# Engineering a nanobody against a PemK/MazF family toxin

The target was a PemK/MazF family toxin from a type II toxin-antitoxin system of Chloroflexota, possibly a single domain of the full protein. The site lay across a strand and the neighboring loops and helices.

Target sequence: MPSTTIYKQGDILLVPFPYTDQSAIKRRPAVVLSSETYNRLHPDIILAPITSQITNRPDEVSLVDWQTAGLLKPGVVKPILSSFDATLVRRQLGKLSANDLQAVRAMFAQILDLNP

Starting nanobody: QVQLVESGGGSVQAGGSLRLSCAASGTTSNIDTMGWFRQAPGKEREGVAALYTDDGSTYYADSVKGRFTVSLDNAKNTVYLQMNSLKPEDTALYYCAARTKDVDSSGHRDFYLYWGQGTQVTVSA

Modelled complex:
């Protein structure tokens, strides 16, 4: 059966995110940043990875509501963007709370120099 | 609504085994995940194990890999946690969790998380 799932900004997906070792691909949690309109019109989605390594850096977002978001341990959204074919999504783990999504949006707006 | 009833907790010496059970009742048809969390005194609640109902895939915390096994009896809507080679650091209140997934006609998903009351596991040296 073909997938008809349209992901939304804030959805947390399990994807093959190869940012740490290009010779081996690990499946990692990642948050959808691309808009629903973009995701509907394109085969790709734009994601940022989530790691359990808590570093408290100002260009990262520590998730407050990680349990309800579907994570097994506290997570940090890294300031990294990658484009993935939606067919590579292993599963949806959950979605960010409104407050955590707002923090992630603010972080990316800052680092990408969007909105003053 | 989903109700969760845990059982199987207790006291055991290090190296021993316990099997926890969690029965789900109520509106169970859209449960997409069942699993276990634990909370030790003075620590945050942490995920222990999860099982996805669609394909039976499982996930474990690093601290329990190779010692704990999560399994599901679909006919009874019951998830189990087999805990072998128990250590004093496994002492905690163990919570069953179930997550339901509602999918609308556009494929958008809503998740609702349900918790049991917890069952105590105590491992003495």
């Amino acid at each position: 059966m073909p997938s008809t799932t349209i992901y939304k900004q804030g959805d947390i997906l399990l994807v093959p995110f190869p940012y740490t070792d290009q010779s081996a691909i690990k499946r990692r949690p990642a948050v959808v940043l691309s808009s629903e309109t973009y995701n509907r019109l394109h085969p790709d989605i734009i994601l940022a990875p989530i790691t359990s390594q808590i570093t408290n850096r100002p260009d990262e977002v520590s998730l407050v509501d990680w349990q309800t978001a579907g994570l097994l341990k506290p997570g940090v959204v890294k300031p990294i963007l990658s484009s993935f074919d939606a067919t590579l999504v292993r599963r949806q783990l959950g979605k960010l709370s409104a407050n955590d999504l707002q923090a992630v949006r603010a972080m990316f707006a800052q680092i990408l120099d969007l909105n003053p | 609504q989903v109700q969760l009833v845990e059982s199987g907790g207790g006291s055991v010496q290090a190296g021993g085994s316990l099997r926890l059970s969690c029965a789900a009742s109520g509106t169970t048809s859209n449960i997409d995940t069942m699993g276990w969390f634990r909370q030790a005194p003075g620590k945050e609640r942490e995920g222990v194990a999860a099982l996805y109902t669609d394909d039976g895939s499982t996930y474990y915390a690093d601290s329990v890999k190779g010692r704990f096994t999560v399994s599901l009896d679909n006919a009874k809507n019951t998830v189990y946690l087999q805990m072998n080679s128990l250590k004093p650091e496994d002492t905690a209140l163990y919570y069953c969790a179930a997550r339901t997934k509602d999918v609308d006609s556009s494929g958008h998903r809503d998740f609702y998380l349900y918790w049991g009351q917890g069952t105590q596991v105590t491992v003495s040296a």

On the target, the site comprised the strand from Arg90 to Lys95, the helical residues Glu36 and Trp66 to Thr68, and the loop residues Ile6, Lys8 and Gly70 to Pro74. Numbering runs sequentially along each chain, not by an antibody scheme.

None of these nanobodies was made or assayed, and all structures and binding effects were computed. Each mutant carried one substitution in the template, meaning the best design up to that point, and was compared with it. The first template was the starting nanobody, which could not be placed reliably on the toxin.

## p.Arg99Ile

Arg99, in the nanobody's third complementarity-determining region (CDR3), was replaced by the branched, nonpolar isoleucine. With the template's position uncertain, the arginine had no assignable partner. The substitution was predicted to be deleterious and was dropped. The mutant also lacked a dependable pose, so no contact could account for the difference.

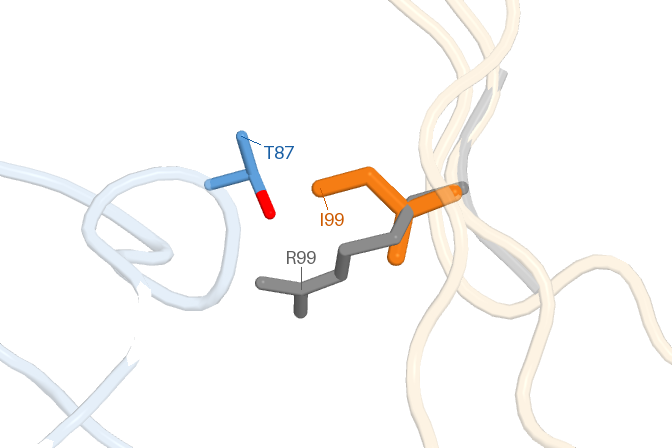
The p.Arg99Ile site near target Thr87, with the old binder laid onto the new pose, the old side chain in gray, the new one in orange and the target in blue. Here and below, any dashes link polar atoms that lie close in one sampled model; the text counts only contacts that most of the models share.

## p.Tyr52Phe

This substitution removed the hydroxyl from Tyr52 in CDR2, whose partners were likewise unknown, and kept the aromatic ring. The mutant was a poorer predicted binder and was set aside. Its placement remained uncertain, leaving any role for the hydroxyl unresolved.

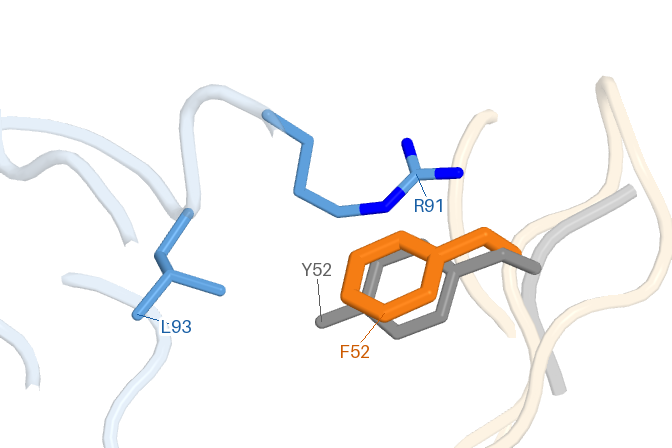
Close-up of p.Tyr52Phe with target Arg91 and Leu93.

## p.Arg99Ser

Nanobody Arg99, still without defined contacts, was changed to the small, polar serine. A predicted loss followed, and the arginine stayed. No reliable complex emerged, but the failure of both a nonpolar and a polar replacement suggested that arginine's length or charge mattered.

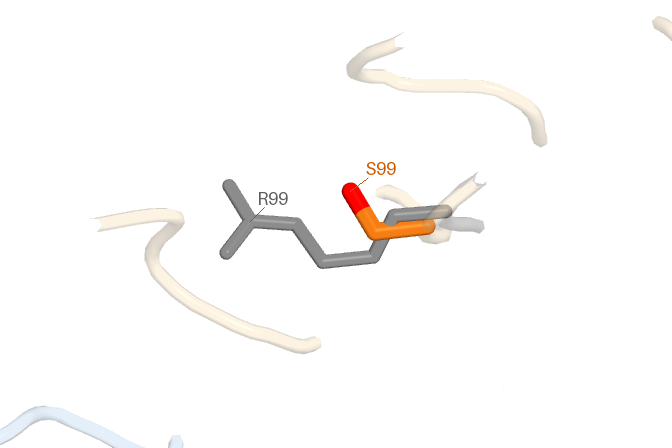
The p.Arg99Ser site, with the old binder laid onto the new pose and no target residue close enough to draw.

## p.Arg109Asn

Arg109 in CDR3, which also had no assignable partner, became the shorter, neutral asparagine. The model rated this mutant more likely to bind, and it became the template.

A defined pose now appeared. Asn109 lay against target Gln92, hydrogen-bonded to it, and made a backbone hydrogen bond with target Lys95. An amide can both donate and accept hydrogen bonds, which suits a glutamine partner. Removing a positive charge beside this basic strand may also have helped.

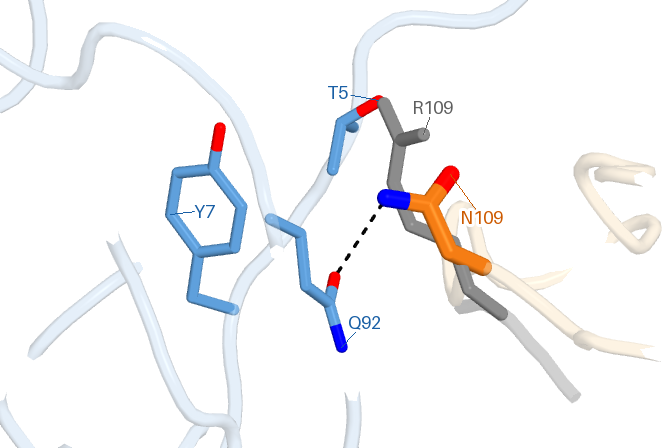
Close-up of p.Arg109Asn with target Thr5, Tyr7 and Gln92.

## p.Ser57Glu

Ser57 in CDR2, hydrogen-bonded to target Arg91, was exchanged for glutamate. The result was a predicted gain, and the substitution was carried forward.

Glu57 formed salt bridges with target Arg27, Arg90 and Arg91, so a longer, negatively charged side chain probably complemented this arginine cluster better. Elsewhere, nanobody Tyr59 moved from target Leu72 to Leu14, nanobody Phe37 also left Leu72, and nanobody Asp62 paired with target Lys73.

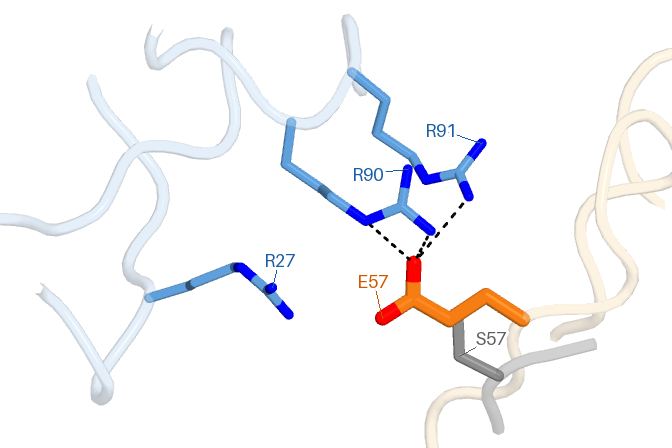
Close-up of p.Ser57Glu with target Arg27, Arg90 and Arg91.

## p.Tyr59Trp

Tyr59 in CDR2 rested on target Leu14 and hydrogen-bonded to target Arg91. Replacing it with tryptophan was predicted to diminish binding, so the template was unchanged.

Trp59 lay against target Leu72 instead, as did nanobody Phe37 and Ala50. Both tyrosine contacts were lost, along with the Asp62 salt bridge to target Lys73 and the Asn109 backbone bond to target Lys95. The extra hydrophobic packing apparently did not repay those losses.

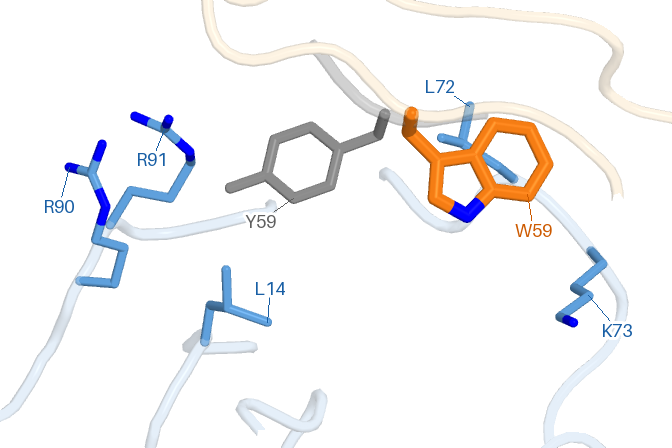
Close-up of p.Tyr59Trp with target Leu14, Leu72, Lys73, Arg90 and Arg91.

## p.Tyr52Asp

In the template, nanobody Tyr52 packed against target Arg91. Aspartate in its place produced a large predicted loss and was rejected.

The mutant no longer had a dependable pose. Although an acid might seem a natural partner for arginine, the broad ring probably supplied packing that a short carboxylate could not. The ring alone may not be the whole explanation, since phenylalanine had also fallen short in the starting nanobody.

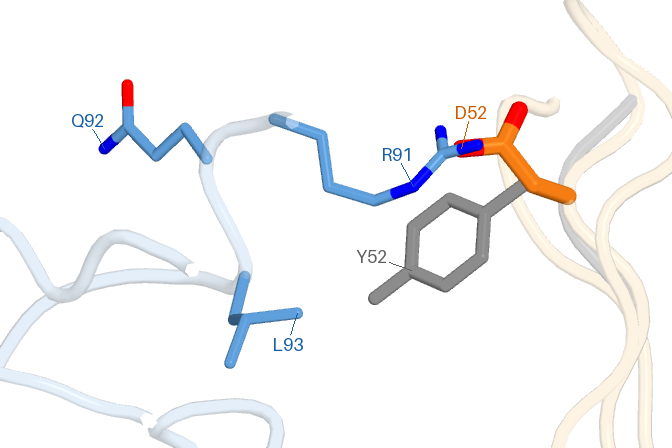
The p.Tyr52Asp mutant laid onto the earlier design's pose, with target Arg91, Gln92 and Leu93.

## p.Tyr59Arg

Nanobody Tyr59, with its contacts to target Leu14 and Arg91, was next changed to arginine. This mutant was less likely to bind, by the model, and tyrosine was retained.

Arg59 only grazed target Leu14, Pro29 and Leu72, and nanobody Glu57 lost its salt bridge to target Arg27. A flexible cation was probably ill suited to a hydrophobic surface bordered by arginines. Together with the tryptophan result, this suggested that tyrosine's particular shape and hydroxyl fitted here.

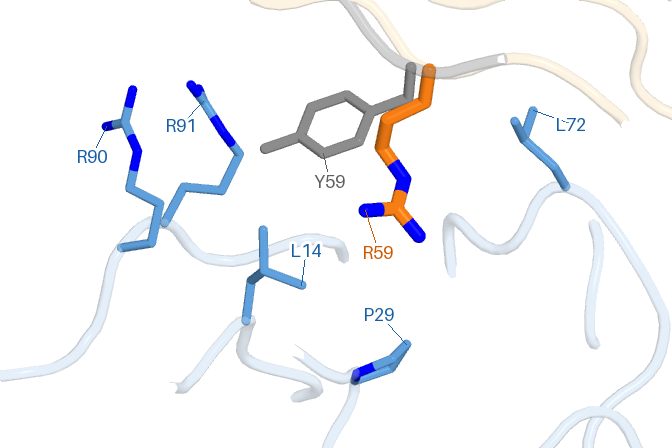
Close-up of p.Tyr59Arg with target Leu14, Pro29, Leu72, Arg90 and Arg91.

## p.Thr33Arg

Thr33 in CDR1 had no persistent contact with the toxin and was replaced by arginine. The substitution was predicted to boost binding and joined the template.

Arg33 hydrogen-bonded to the backbone of target Gly70, probably because it was long enough to bring a donor to that loop. Nanobody Phe37 and Ala50 settled against target Leu72, while the Asp62 salt bridge to target Lys73 and the Asn109 backbone bond to target Lys95 disappeared. Those same shifts had accompanied p.Tyr59Trp, so they alone were unlikely to explain the gain.

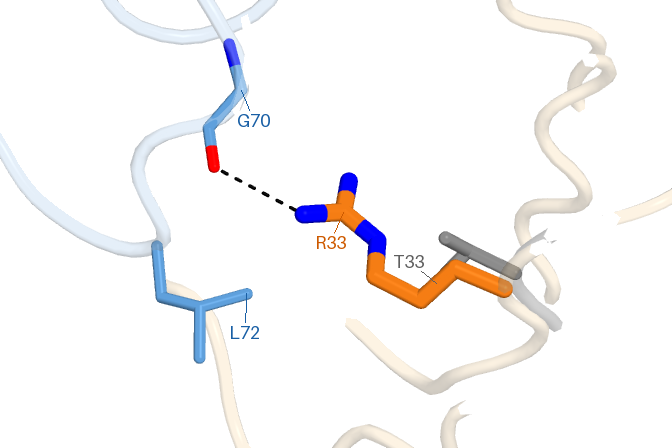
Close-up of p.Thr33Arg with target Gly70 and Leu72.

## p.Gly107Lys

Gly107 in CDR3, which made a backbone-to-backbone hydrogen bond with target Ile6, was changed to lysine. The effect was predicted to be neutral, and glycine was kept.

Lys107 preserved that bond and packed against target Thr4 and Ile6, while nanobody Tyr59 lost touch with target Leu14. The position evidently had room for a side chain, but the added contact brought no net predicted advantage.

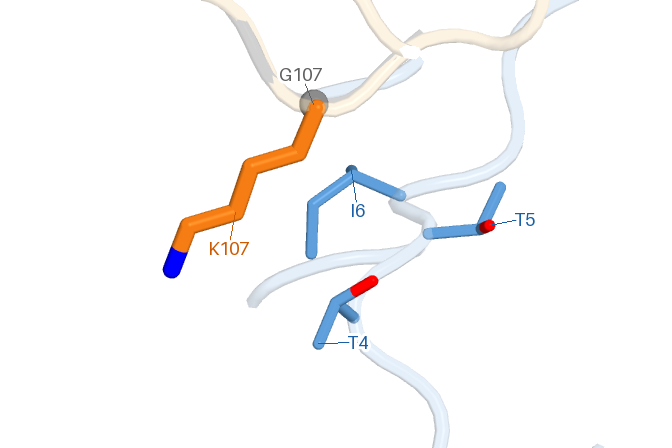
Close-up of p.Gly107Lys with target Thr4, Thr5 and Ile6.

## p.Arg33Trp

Tryptophan replaced nanobody Arg33, the residue bonded to the backbone of target Gly70. The mutant proved a poorer predicted binder and was discarded.

Like the original threonine, Trp33 made no lasting contact with the toxin. Bulk alone therefore seemed insufficient, and arginine's advantage probably lay in its flexible reach and hydrogen-bond donors.

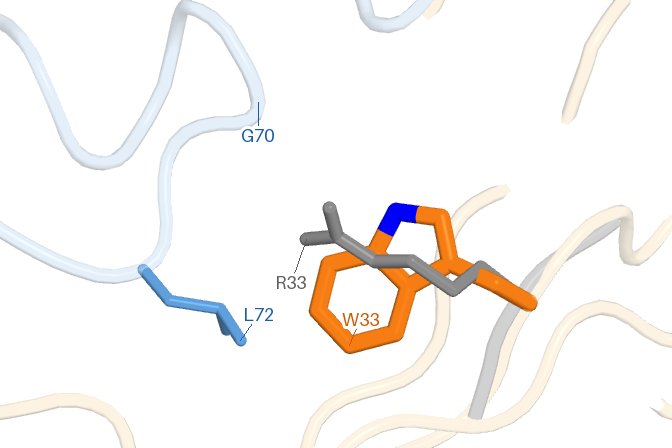
Close-up of p.Arg33Trp with target Gly70 and Leu72.

## p.Asp102Trp

Asp102 in CDR3 did not consistently touch the target. Changing it to tryptophan was predicted to be beneficial, and this mutant became the template.

Trp102 had no stable target contact either. Nanobody Tyr59 shifted from target Leu14 to Leu72, and nanobody Gly107 lost its backbone bond to target Ile6. These contacts did not explain the gain, although an indirect effect on the shape of CDR3 was possible.

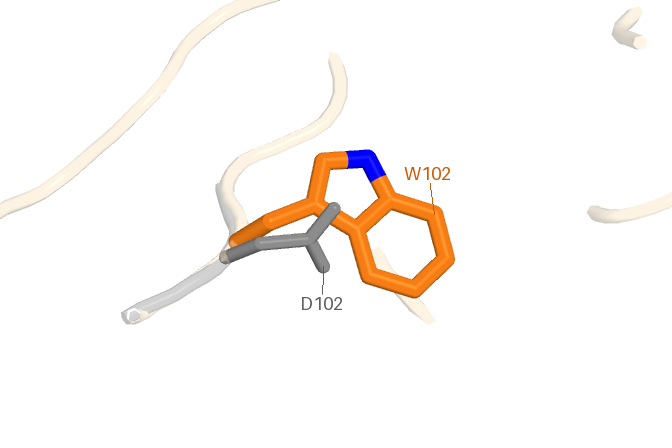
Close-up of p.Asp102Trp, with no target residue near enough to draw.

## p.Gly107Lys in the Trp102 template

Lysine was again introduced at nanobody position 107, where glycine now had no regular contact with the toxin. Predicted binding was essentially unchanged, and the substitution was not adopted.

Lys107 restored the backbone bond to target Ile6 and packed against Thr4 and Ile6, and nanobody His108 also met Ile6. Neutral results in both templates suggested that extra contact with the toxin's N-terminal segment contributed little.

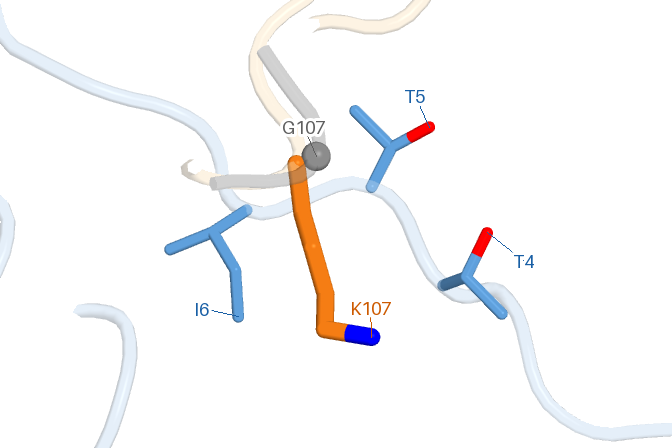
Close-up of p.Gly107Lys in the Trp102 template, with target Thr4, Thr5 and Ile6.

## p.Phe111Gly

Phe111 in CDR3 lay against target Gln92 and Gly94, and substitution with glycine removed its side chain. The change was predicted to be strongly deleterious, so phenylalanine remained.

The model could no longer place the nanobody reliably. A glycine in a strand leaves a flat surface that an aromatic ring can cover, and losing that cover at target Gly94 probably removed an anchor. The new glycine may also have loosened CDR3.

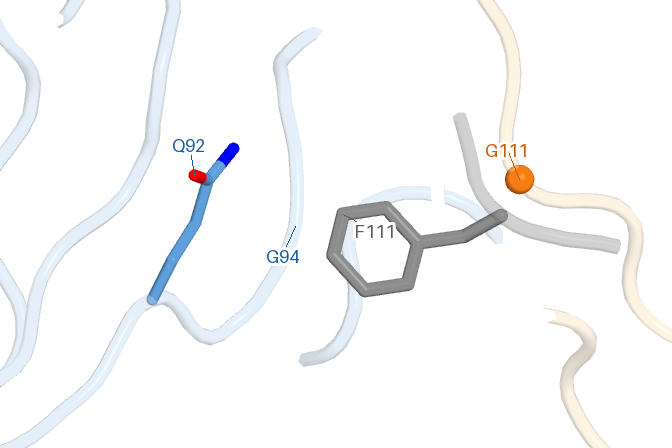
Close-up of p.Phe111Gly with target Gln92 and Gly94.

## p.Glu57Phe

Nanobody Glu57, which in this template formed salt bridges with target Arg90 and Arg91, was changed to phenylalanine. A predicted loss resulted, and glutamate was retained.

Phe57 packed against target Arg91 but could not pair with either charge. Since both serine and phenylalanine fared worse than glutamate, negative charge was the likely advantage here.

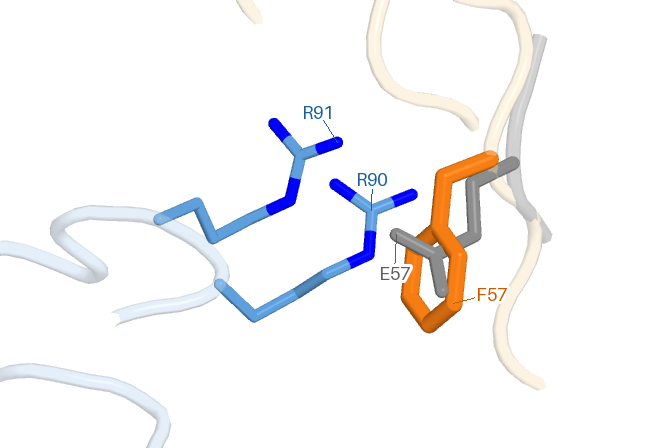
Close-up of p.Glu57Phe with target Arg90 and Arg91.

## The resulting design

The best design was p.Thr33Arg/p.Ser57Glu/p.Asp102Trp/p.Arg109Asn. It was a far better predicted binder than the starting nanobody, although its interface was modelled with only moderate confidence.

Final sequence: QVQLVESGGGSVQAGGSLRLSCAASGTTSNIDRMGWFRQAPGKEREGVAALYTDDGETYYADSVKGRFTVSLDNAKNTVYLQMNSLKPEDTALYYCAARTKWVDSSGHNDFYLYWGQGTQVTVSA

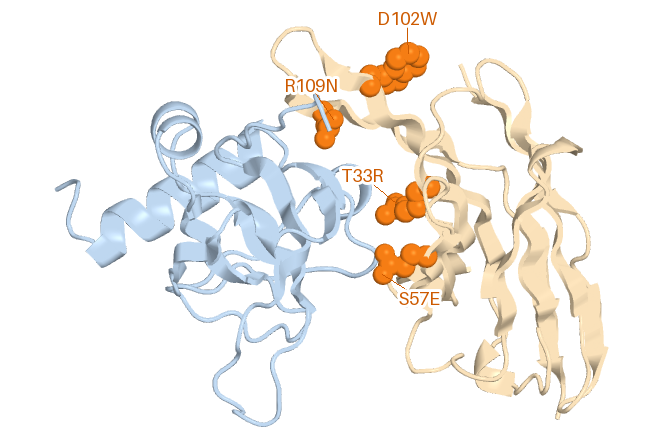
The whole final complex, with the target in pale blue, the nanobody in pale orange and the side chains that differ from the start as orange spheres.

## What the predictions favored

At target Arg90 and Arg91, the predictions favored acidic side chains alongside an aromatic one. Nanobody Asp55 and Glu57 paired with both arginines, Asp54 paired with Arg91, and Tyr52 packed against Arg91. Further along the strand, they favored a neutral amide at nanobody position 109 for target Gln92, and the Phe111 ring over Gln92 and Gly94. Nanobody Arg99 bonded to the backbone of target Leu93, and Asp110 paired with target Lys95.

At the target's Gly70–Leu72 loop, the preferred arrangement was a long donor, nanobody Arg33, reaching the Gly70 backbone, with Phe37, Ala50 and Tyr59 around Leu72 and Gly47 bonded to its backbone. Nanobody His108 met target Lys8 and Glu36, and Leu113 and Trp115 lay against target Gln67, though these positions were never varied. Tryptophan was favored over aspartate at nanobody position 102 for reasons that remained unclear.

The predictions argued most strongly against replacing nanobody Tyr52 with aspartate or Phe111 with glycine. They also disfavored removing Arg33, Glu57 or Arg99, placing phenylalanine at 52, tryptophan at 59, or arginine at 59 or 109. Added packing against the toxin's N-terminal segment offered no predicted benefit.